# Changing a minibinder against phage minor structural protein GP20

The target is phage minor structural protein GP20 from Tissierellia, possibly a single domain of it.

Target: MKTEELKAIGLTEEQIAEVFKLKGKEIGELNNKISVLEAEKNSLTEQINTANAEISSYKDLDIETIKKNAQDYKQKYDDLVIQSQNEMKQLQFNHTIENALTKSNAKNIKAVKSLLDLETLTNSKDLTTDLENAINALKESEAYLFNIEDNGDSSVGGSNTLPAGQDLSKMSYEDFLKSYK

Starting binder: SSESERRRLRKEIKALQRIIPRIKRAIEEMRREAEAGEATEETEQEIRFLERNAEIAHVRLILAEFELLLS

Co-folded model of the target and the binder:
Amino acid sequence: MKTEELKAIGLTEEQIAEVFKLKGKEIGELNNKISVLEAEKNSLTEQINTANAEISSYKDLDIETIKKNAQDYKQKYDDLVIQSQNEMKQLQFNHTIENALTKSNAKNIKAVKSLLDLETLTNSKDLTTDLENAINALKESEAYLFNIEDNGDSSVGGSNTLPAGQDLSKMSYEDFLKSYK
Amino acid sequence: SSESERRRLRKEIKALQRIIPRIKRAIEEMRREAEAGEATEETEQEIRFLERNAEIAHVRLILAEFELLLS
Repeated sequence: MKTEELKAIGLTEEQIAEVFKLKGKEIGELNNKISVLEAEKNSLTEQINTANAEISSYKDLDIETIKKNAQDYKQKYDDLVIQSQNEMKQLQFNHTIENALTKSNAKNIKAVKSLLDLETLTNSKDLTTDLENAINALKESEAYLFNIEDNGDSSVGGSNTLPAGQDLSKMSYEDFLKSYK
Repeated sequence: SSESERRRLRKEIKALQRIIPRIKRAIEEMRREAEAGEATEETEQEIRFLERNAEIAHVRLILAEFELLLS
């Protein structure tokens, strides 16, 4: 953009000076954007180089050793998944028990929980029904463990949240993994 | 195609690399709260579950890297 071209359009010297000032600001803004994009490109390039170096270290290994290690890790993965699913079921079971005891107005949840046949309940095919029946039986035989004011709380679980801010009682294992994606 | 499979593996690797530090931060936060306050049996159970899942995510990352290397 030349001064002569702007004069040919009929701009005054003052208008030409303002055009160059605005152009300089625009060029400065573009240079700042270029600098940011170059920094981003350099960061991504470093990440790629790090990944390539890691891959190259694996290519120096015997392929049969790599396949054996992959098979060993697959077995480890399968075992860990089973363990995690069992741990999640245990957390869900404990939450269900404690929530039901809270709703039953138990004076001491730990004391009442100790009187439940937890082995039978954990294998129950209908935990909600079996737990309700077990609690009602305790209310009849051990009434002193409960507050007499039994208004019945029809609120269903899911209002309680685990300390980590997640409610595992309502989440499948697969959904738990997806929440971290 | 094998190129499509390699793209899937790279996407999975990136997702796992993001997930692992998030799980570790959640574990660290729970342990800090347990030290400052009351450590319950339920708290310890949840920490163990999160530690298990961090280990699972790490193993999945290793498997995806091996599969990409062998592809």

Every structure and binding effect here is a computer prediction, not a measurement.

1. Do p.Ile23Tyr and p.Phe49Leu leave binding intact? Binder Ile23, in helix 1, touches target Tyr180; Phe49, in helix 2, touches target Ser84, Met88, Leu91 and Phe176. Yes, and predicted binding improves, making this mutant the current lead. The pose shifts: Tyr23 meets target Leu168 and Phe176, while Leu49 keeps Ser84 and Met88. The smaller leucine may let the helices settle differently, though either change could be responsible.

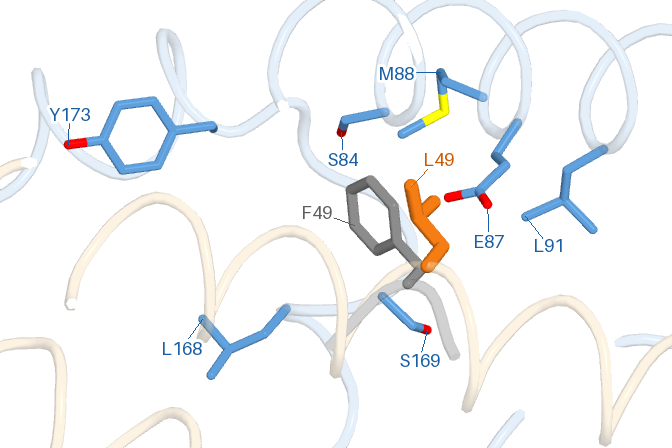
p.Phe49Leu near target Ser84, Met88 and Leu91, with the old side chain gray, the new one orange and target residues blue. In every panel, a dashed line is a polar contact in that particular model; the text follows the consensus of the predictions, so the two can differ.

2. Can I order p.Ile19Met with p.Arg52Ala without worrying about losing binding? Binder Ile19 rests on target Phe176 and Tyr180; Arg52, in helix 2, hydrogen-bonds to target Gln83 and forms a salt bridge with Glu87. No, predicted binding drops sharply. No reliable complex emerges. Alanine can make neither polar link, a plausible cause.

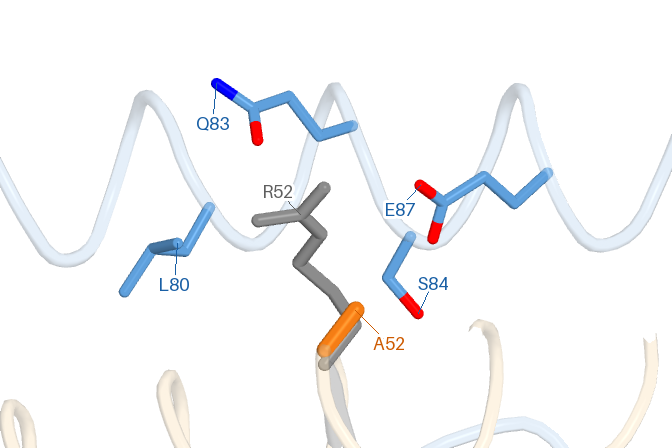
p.Arg52Ala, overlaid on the earlier pose, near target Gln83, Ser84 and Glu87.

3. What verdict would you give p.Val59Tyr with p.Leu70Phe? In helix 2, Val59 contacts target Lys76, Tyr77 and Leu80, and Leu70 contacts target Ile66 and Lys67. Strongly unfavorable; predicted binding plunges. The mutant's placement is uncertain, but either aromatic ring might be too bulky against the target helix.

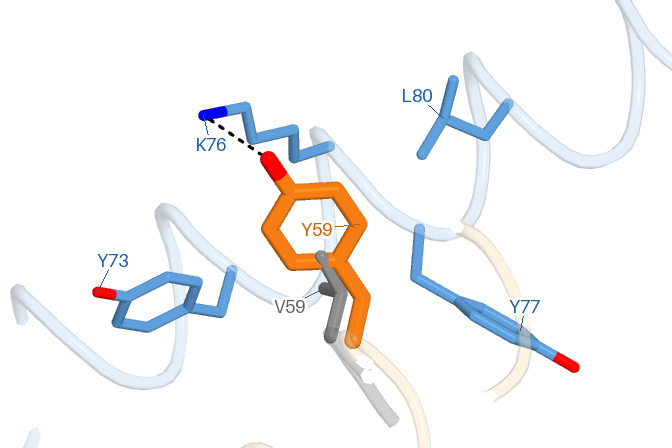
p.Val59Tyr near target Tyr73, Lys76, Tyr77 and Leu80.

4. Is the binder worse than the current lead after p.Gln45Met and p.Val59Thr? In helix 2, Gln45 hydrogen-bonds to target Asn94, and Val59 lies against target Lys76, Tyr77 and Leu80. No, it is predicted to bind better, and both changes carry forward. Met45 spreads across target Gln90, Leu91 and Asn94, Thr59 keeps valine's partners, and binder Glu41 gains a salt bridge to target Lys113. Broader packing may outweigh the lost hydrogen bond.

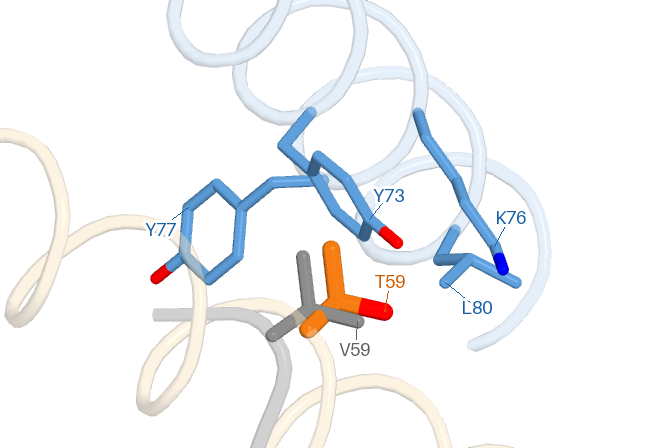
p.Val59Thr near target Tyr73, Lys76, Tyr77 and Leu80.

5. Would swapping the current lead for p.Tyr23Phe with p.Glu55Leu improve our hit? In this model, binder Tyr23 only grazes target Tyr173, and Glu55, in helix 2, touches target Leu80. No, a major setback is predicted. No dependable pose results. Both changes remove polar groups, but these modest contacts do not explain the loss.

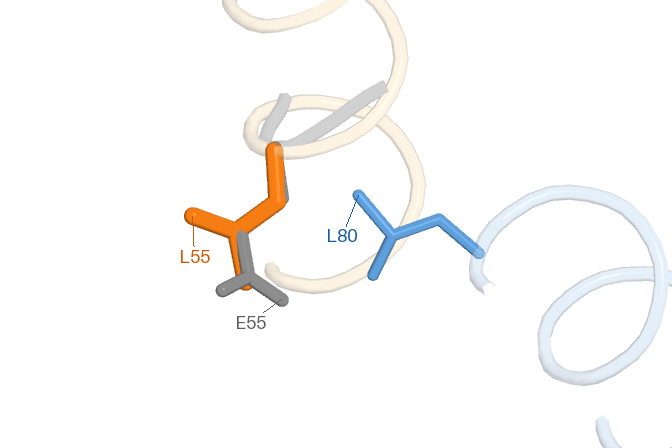
p.Glu55Leu, overlaid on the earlier pose, beside target Leu80.

6. Do p.Arg8Leu and p.Lys11Glu, both in helix 1, leave binding intact? Arg8 has no lasting target contact, and Lys11 just brushes target Tyr180 and Lys181. Yes, predicted binding is essentially untouched, and the current lead stays. Neither new residue holds a contact, so these positions probably lie outside the working interface.

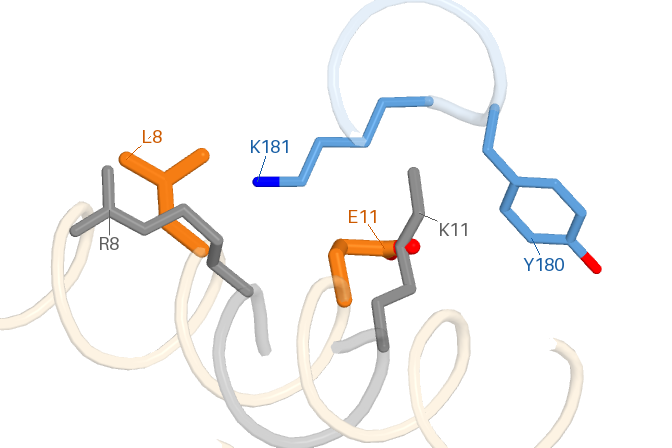
p.Lys11Glu and p.Arg8Leu with target Tyr180 and Lys181.

7. Can I safely order p.Met45Lys with p.Leu70Tyr? Binder Met45 covers target Gln90, Leu91 and Asn94; Leu70 meets target Ile66 and Lys67. No, binding is expected to fall steeply. Lys45 retains only Leu91 and Tyr70 only Ile66, and binder Glu41 loses its salt bridge. Charge may suit methionine's patch poorly, and a ring at 70 again accompanies a large loss.

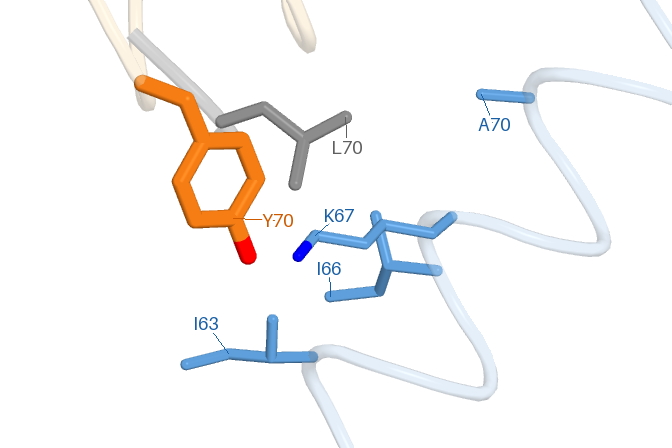
p.Leu70Tyr near target Ile63, Ile66, Lys67 and Ala70.

8. How would you judge p.Glu12Ala with p.Arg60Glu? Glu12, in helix 1, leans on target Tyr180; Arg60, in helix 2, leans on target Tyr77. Unfavorable; predicted binding goes down. Glu60 adds a hydrogen bond to Tyr77, but Ala12 loses contact and the pose shifts, separating binder Thr59 from target Lys76 and Leu80. The new bond apparently cannot repay the lost packing.

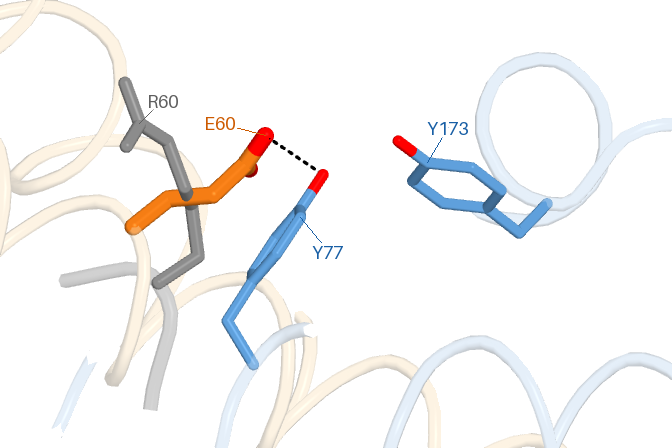
p.Arg60Glu near target Tyr77 and Tyr173.

9. Is the binder worse after p.Glu42Gln and p.Thr59Ala? Glu42, in helix 2, touches target Leu91 and hydrogen-bonds to His95, close to the like-charged Glu98; Thr59 contacts target Lys76, Tyr77 and Leu80. Yes, it is predicted to bind far worse. No credible pose is found. Any relief of repulsion may be outweighed by a weaker bond to His95 or by alanine's short reach.

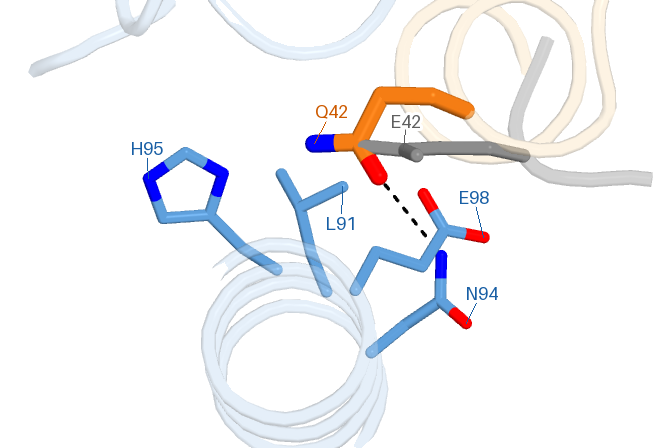
p.Glu42Gln near target Leu91, Asn94, His95 and Glu98.

10. Would adopting p.Glu12His with p.Leu63Glu improve our hit? Binder Glu12 touches target Tyr180; Leu63, in helix 2, nestles against target Ala70, Tyr73 and Lys74. No, the prediction is a large step back. In a shifted pose, His12 skims target Tyr173 and Leu177, and Glu63 keeps only Lys74. A carboxylate probably suits this largely nonpolar patch poorly, even beside a lysine.

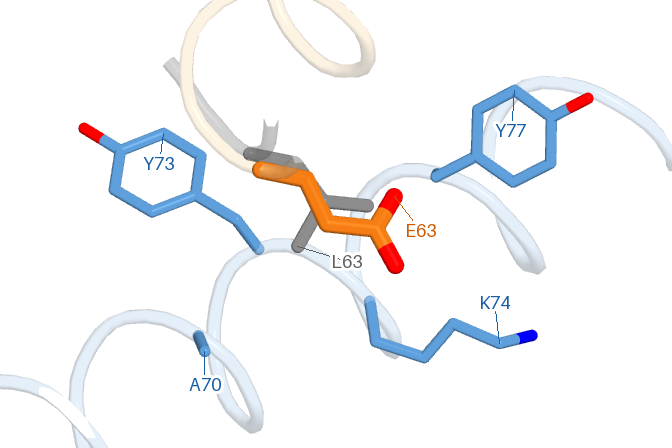
p.Leu63Glu near target Ala70, Tyr73, Lys74 and Tyr77.

11. Does binding survive p.Leu49Thr with p.Thr59Val? Binder Leu49 contacts target Ser84, Glu87, Met88 and Ser169; Thr59 contacts target Lys76, Tyr77 and Leu80. No, predicted binding is badly impaired. Thr49 scarcely reaches Met88 and Ser169, and binder Glu41 loses its salt bridge. Val59 keeps threonine's partners and adds target Tyr73. Since valine served in earlier leads, the shortened residue 49 is the likelier cause.

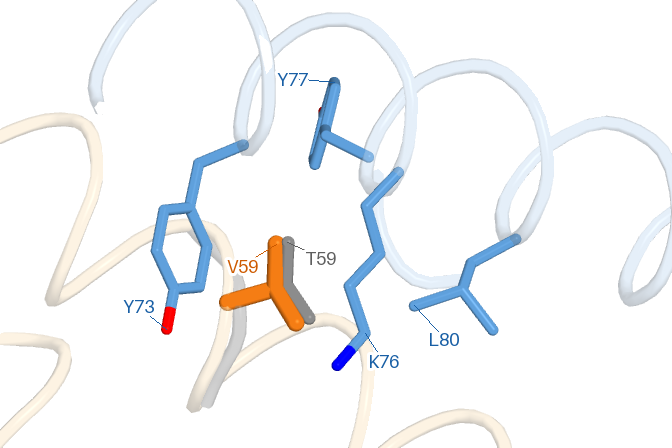
p.Thr59Val near target Tyr73, Lys76, Tyr77 and Leu80.

12. Can I order p.Ala15Met with p.Ile56Ala without risking binding? Ala15, in helix 1, hardly reaches target Phe176; Ile56, in helix 2, contacts target Tyr77, Leu80, Val81 and Tyr173. Yes, predicted binding improves, and this becomes the current lead. Ala56 keeps only Tyr173, but Met15 reaches target Leu177 and Tyr180. Binder Arg22, Glu46 and Leu49 also gain contacts, with target Phe176, Ser169 and Lys170 respectively. Methionine's reach may help, or alanine may allow a closer fit.

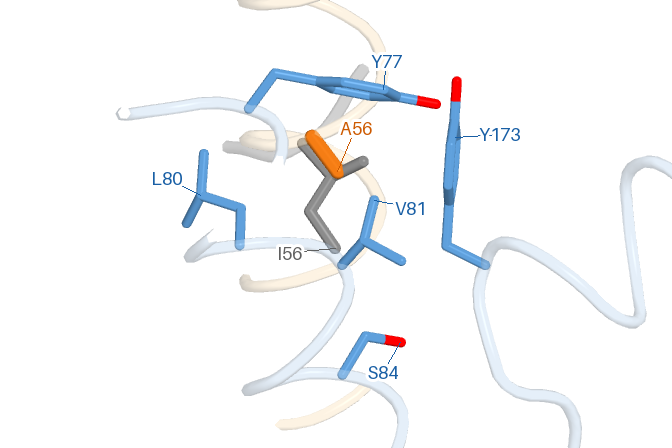
p.Ile56Ala near target Tyr77, Leu80, Val81 and Tyr173.

13. What is your verdict on p.Glu41Tyr with p.Arg52Glu? Glu41, in helix 2, pairs with target Lys113 near Glu98; Arg52 bonds to target Gln83 and pairs with Glu87. Very unfavorable; predicted binding collapses. The model cannot place the mutant reliably. Both salt bridges are forfeited, and Glu52 would probably repel Glu87.

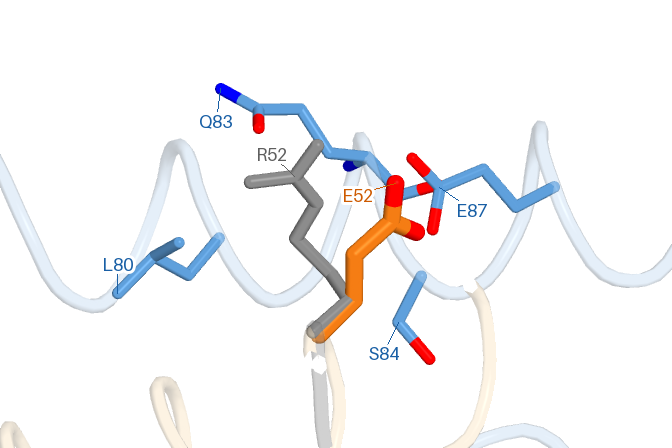
p.Arg52Glu, overlaid on the earlier pose, near target Gln83, Ser84 and Glu87.

14. Do p.Arg48Phe and p.Ala57Phe make a worse binder? In helix 2, Arg48 lies against target Glu87, and Ala57 grazes target Tyr173. Yes, far worse by prediction. No trustworthy pose remains. Phenylalanine may be a poor neighbor for acidic Glu87, or too large at 57.

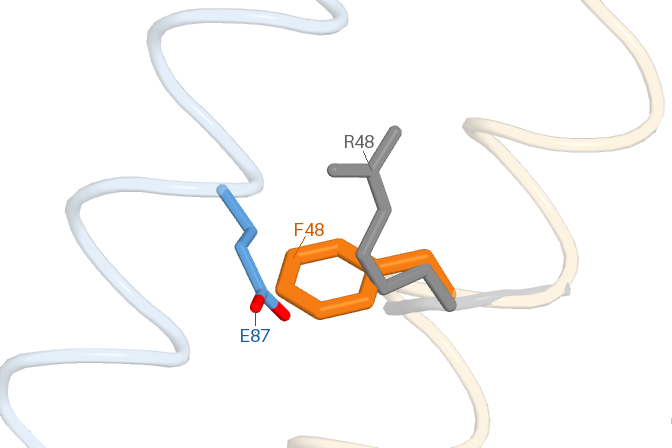
p.Arg48Phe, overlaid on the earlier pose, beside target Glu87.

15. Would switching to p.Ala57Val with p.Arg60Trp improve our hit? Binder Ala57 lightly touches target Tyr173, and Arg60 rests on target Tyr77. No, a severe setback is predicted. The binding position is unresolved. Both enlargements tried at 57 accompany large losses, hinting at limited room, although tryptophan could also be responsible.

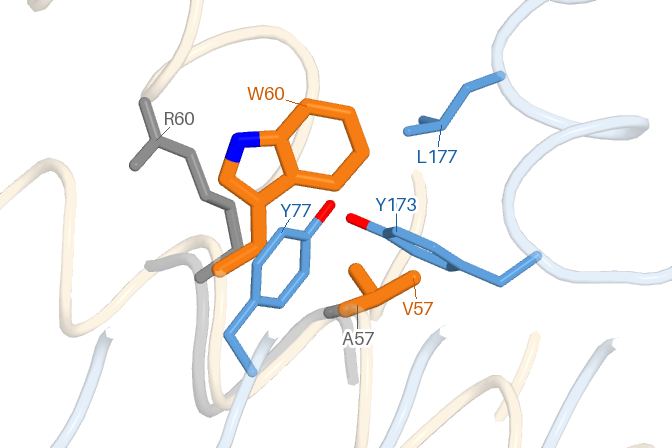
p.Arg60Trp and p.Ala57Val, overlaid on the earlier pose, near target Tyr77, Tyr173 and Leu177.

16. Do p.Leu63Trp and p.Leu69Gly preserve binding? Binder Leu63 contacts target Ala70, Tyr73 and Lys74; Leu69, near the end of helix 2, brushes target Ile66. Yes, predicted binding holds about level, and the current lead stays. Trp63 keeps leucine's partners and adds target Tyr77, while Gly69 makes no lasting contact. Position 63 seems to accept nonpolar bulk.

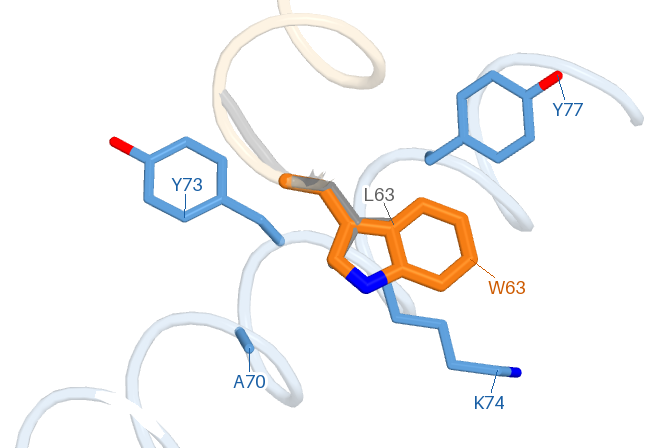
p.Leu63Trp near target Ala70, Tyr73, Lys74 and Tyr77.

The best design is mutant 12, predicted to bind far better than the start, with a confidently modelled interface. It carries p.Ala15Met, p.Ile23Tyr, p.Gln45Met, p.Phe49Leu, p.Ile56Ala and p.Val59Thr.

Final binder: SSESERRRLRKEIKMLQRIIPRYKRAIEEMRREAEAGEATEETEMEIRLLERNAEAAHTRLILAEFELLLS

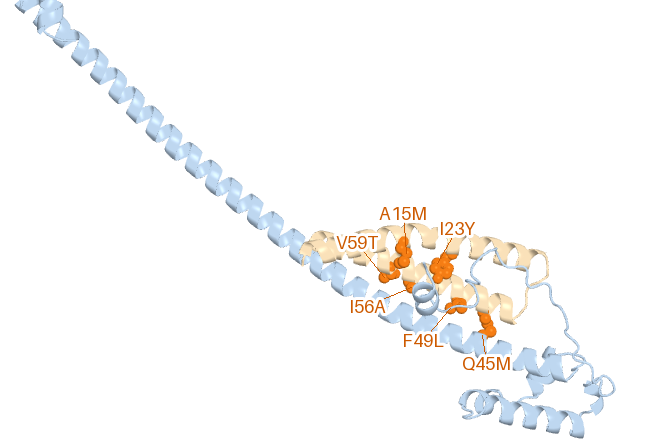
The final complex, with the target pale blue, the binder pale orange and side chains that differ from the start as orange spheres.

Because the changes came in pairs, preferences at single positions are inferences. The predictions favor a binder whose helix 2 follows the target's helical surface from Ile66 to His95. It carries methionine at 45 against target Leu91, leucine at 49 against Met88, alanine at 56 and 57, and a compact branched residue at 59. Leucine or tryptophan at 63 and phenylalanine at 66 cover target Ala70 and Tyr73, with leucine at 70 beside Ile66. In helix 1, Met15, Ile19 and Tyr23 together cover target Leu168, Phe176, Leu177 and Tyr180.

The favored polar residues are binder Arg48 and Arg52 by target Glu87, Arg60 on Tyr77, Glu41 opposite Lys113 and Glu42 at His95. The predictions argue against removing or reversing the charge at 52, placing lysine at 45 or glutamate at 63, shrinking 49 or 59 further, enlarging 57, and putting aromatic rings at 59 or 70.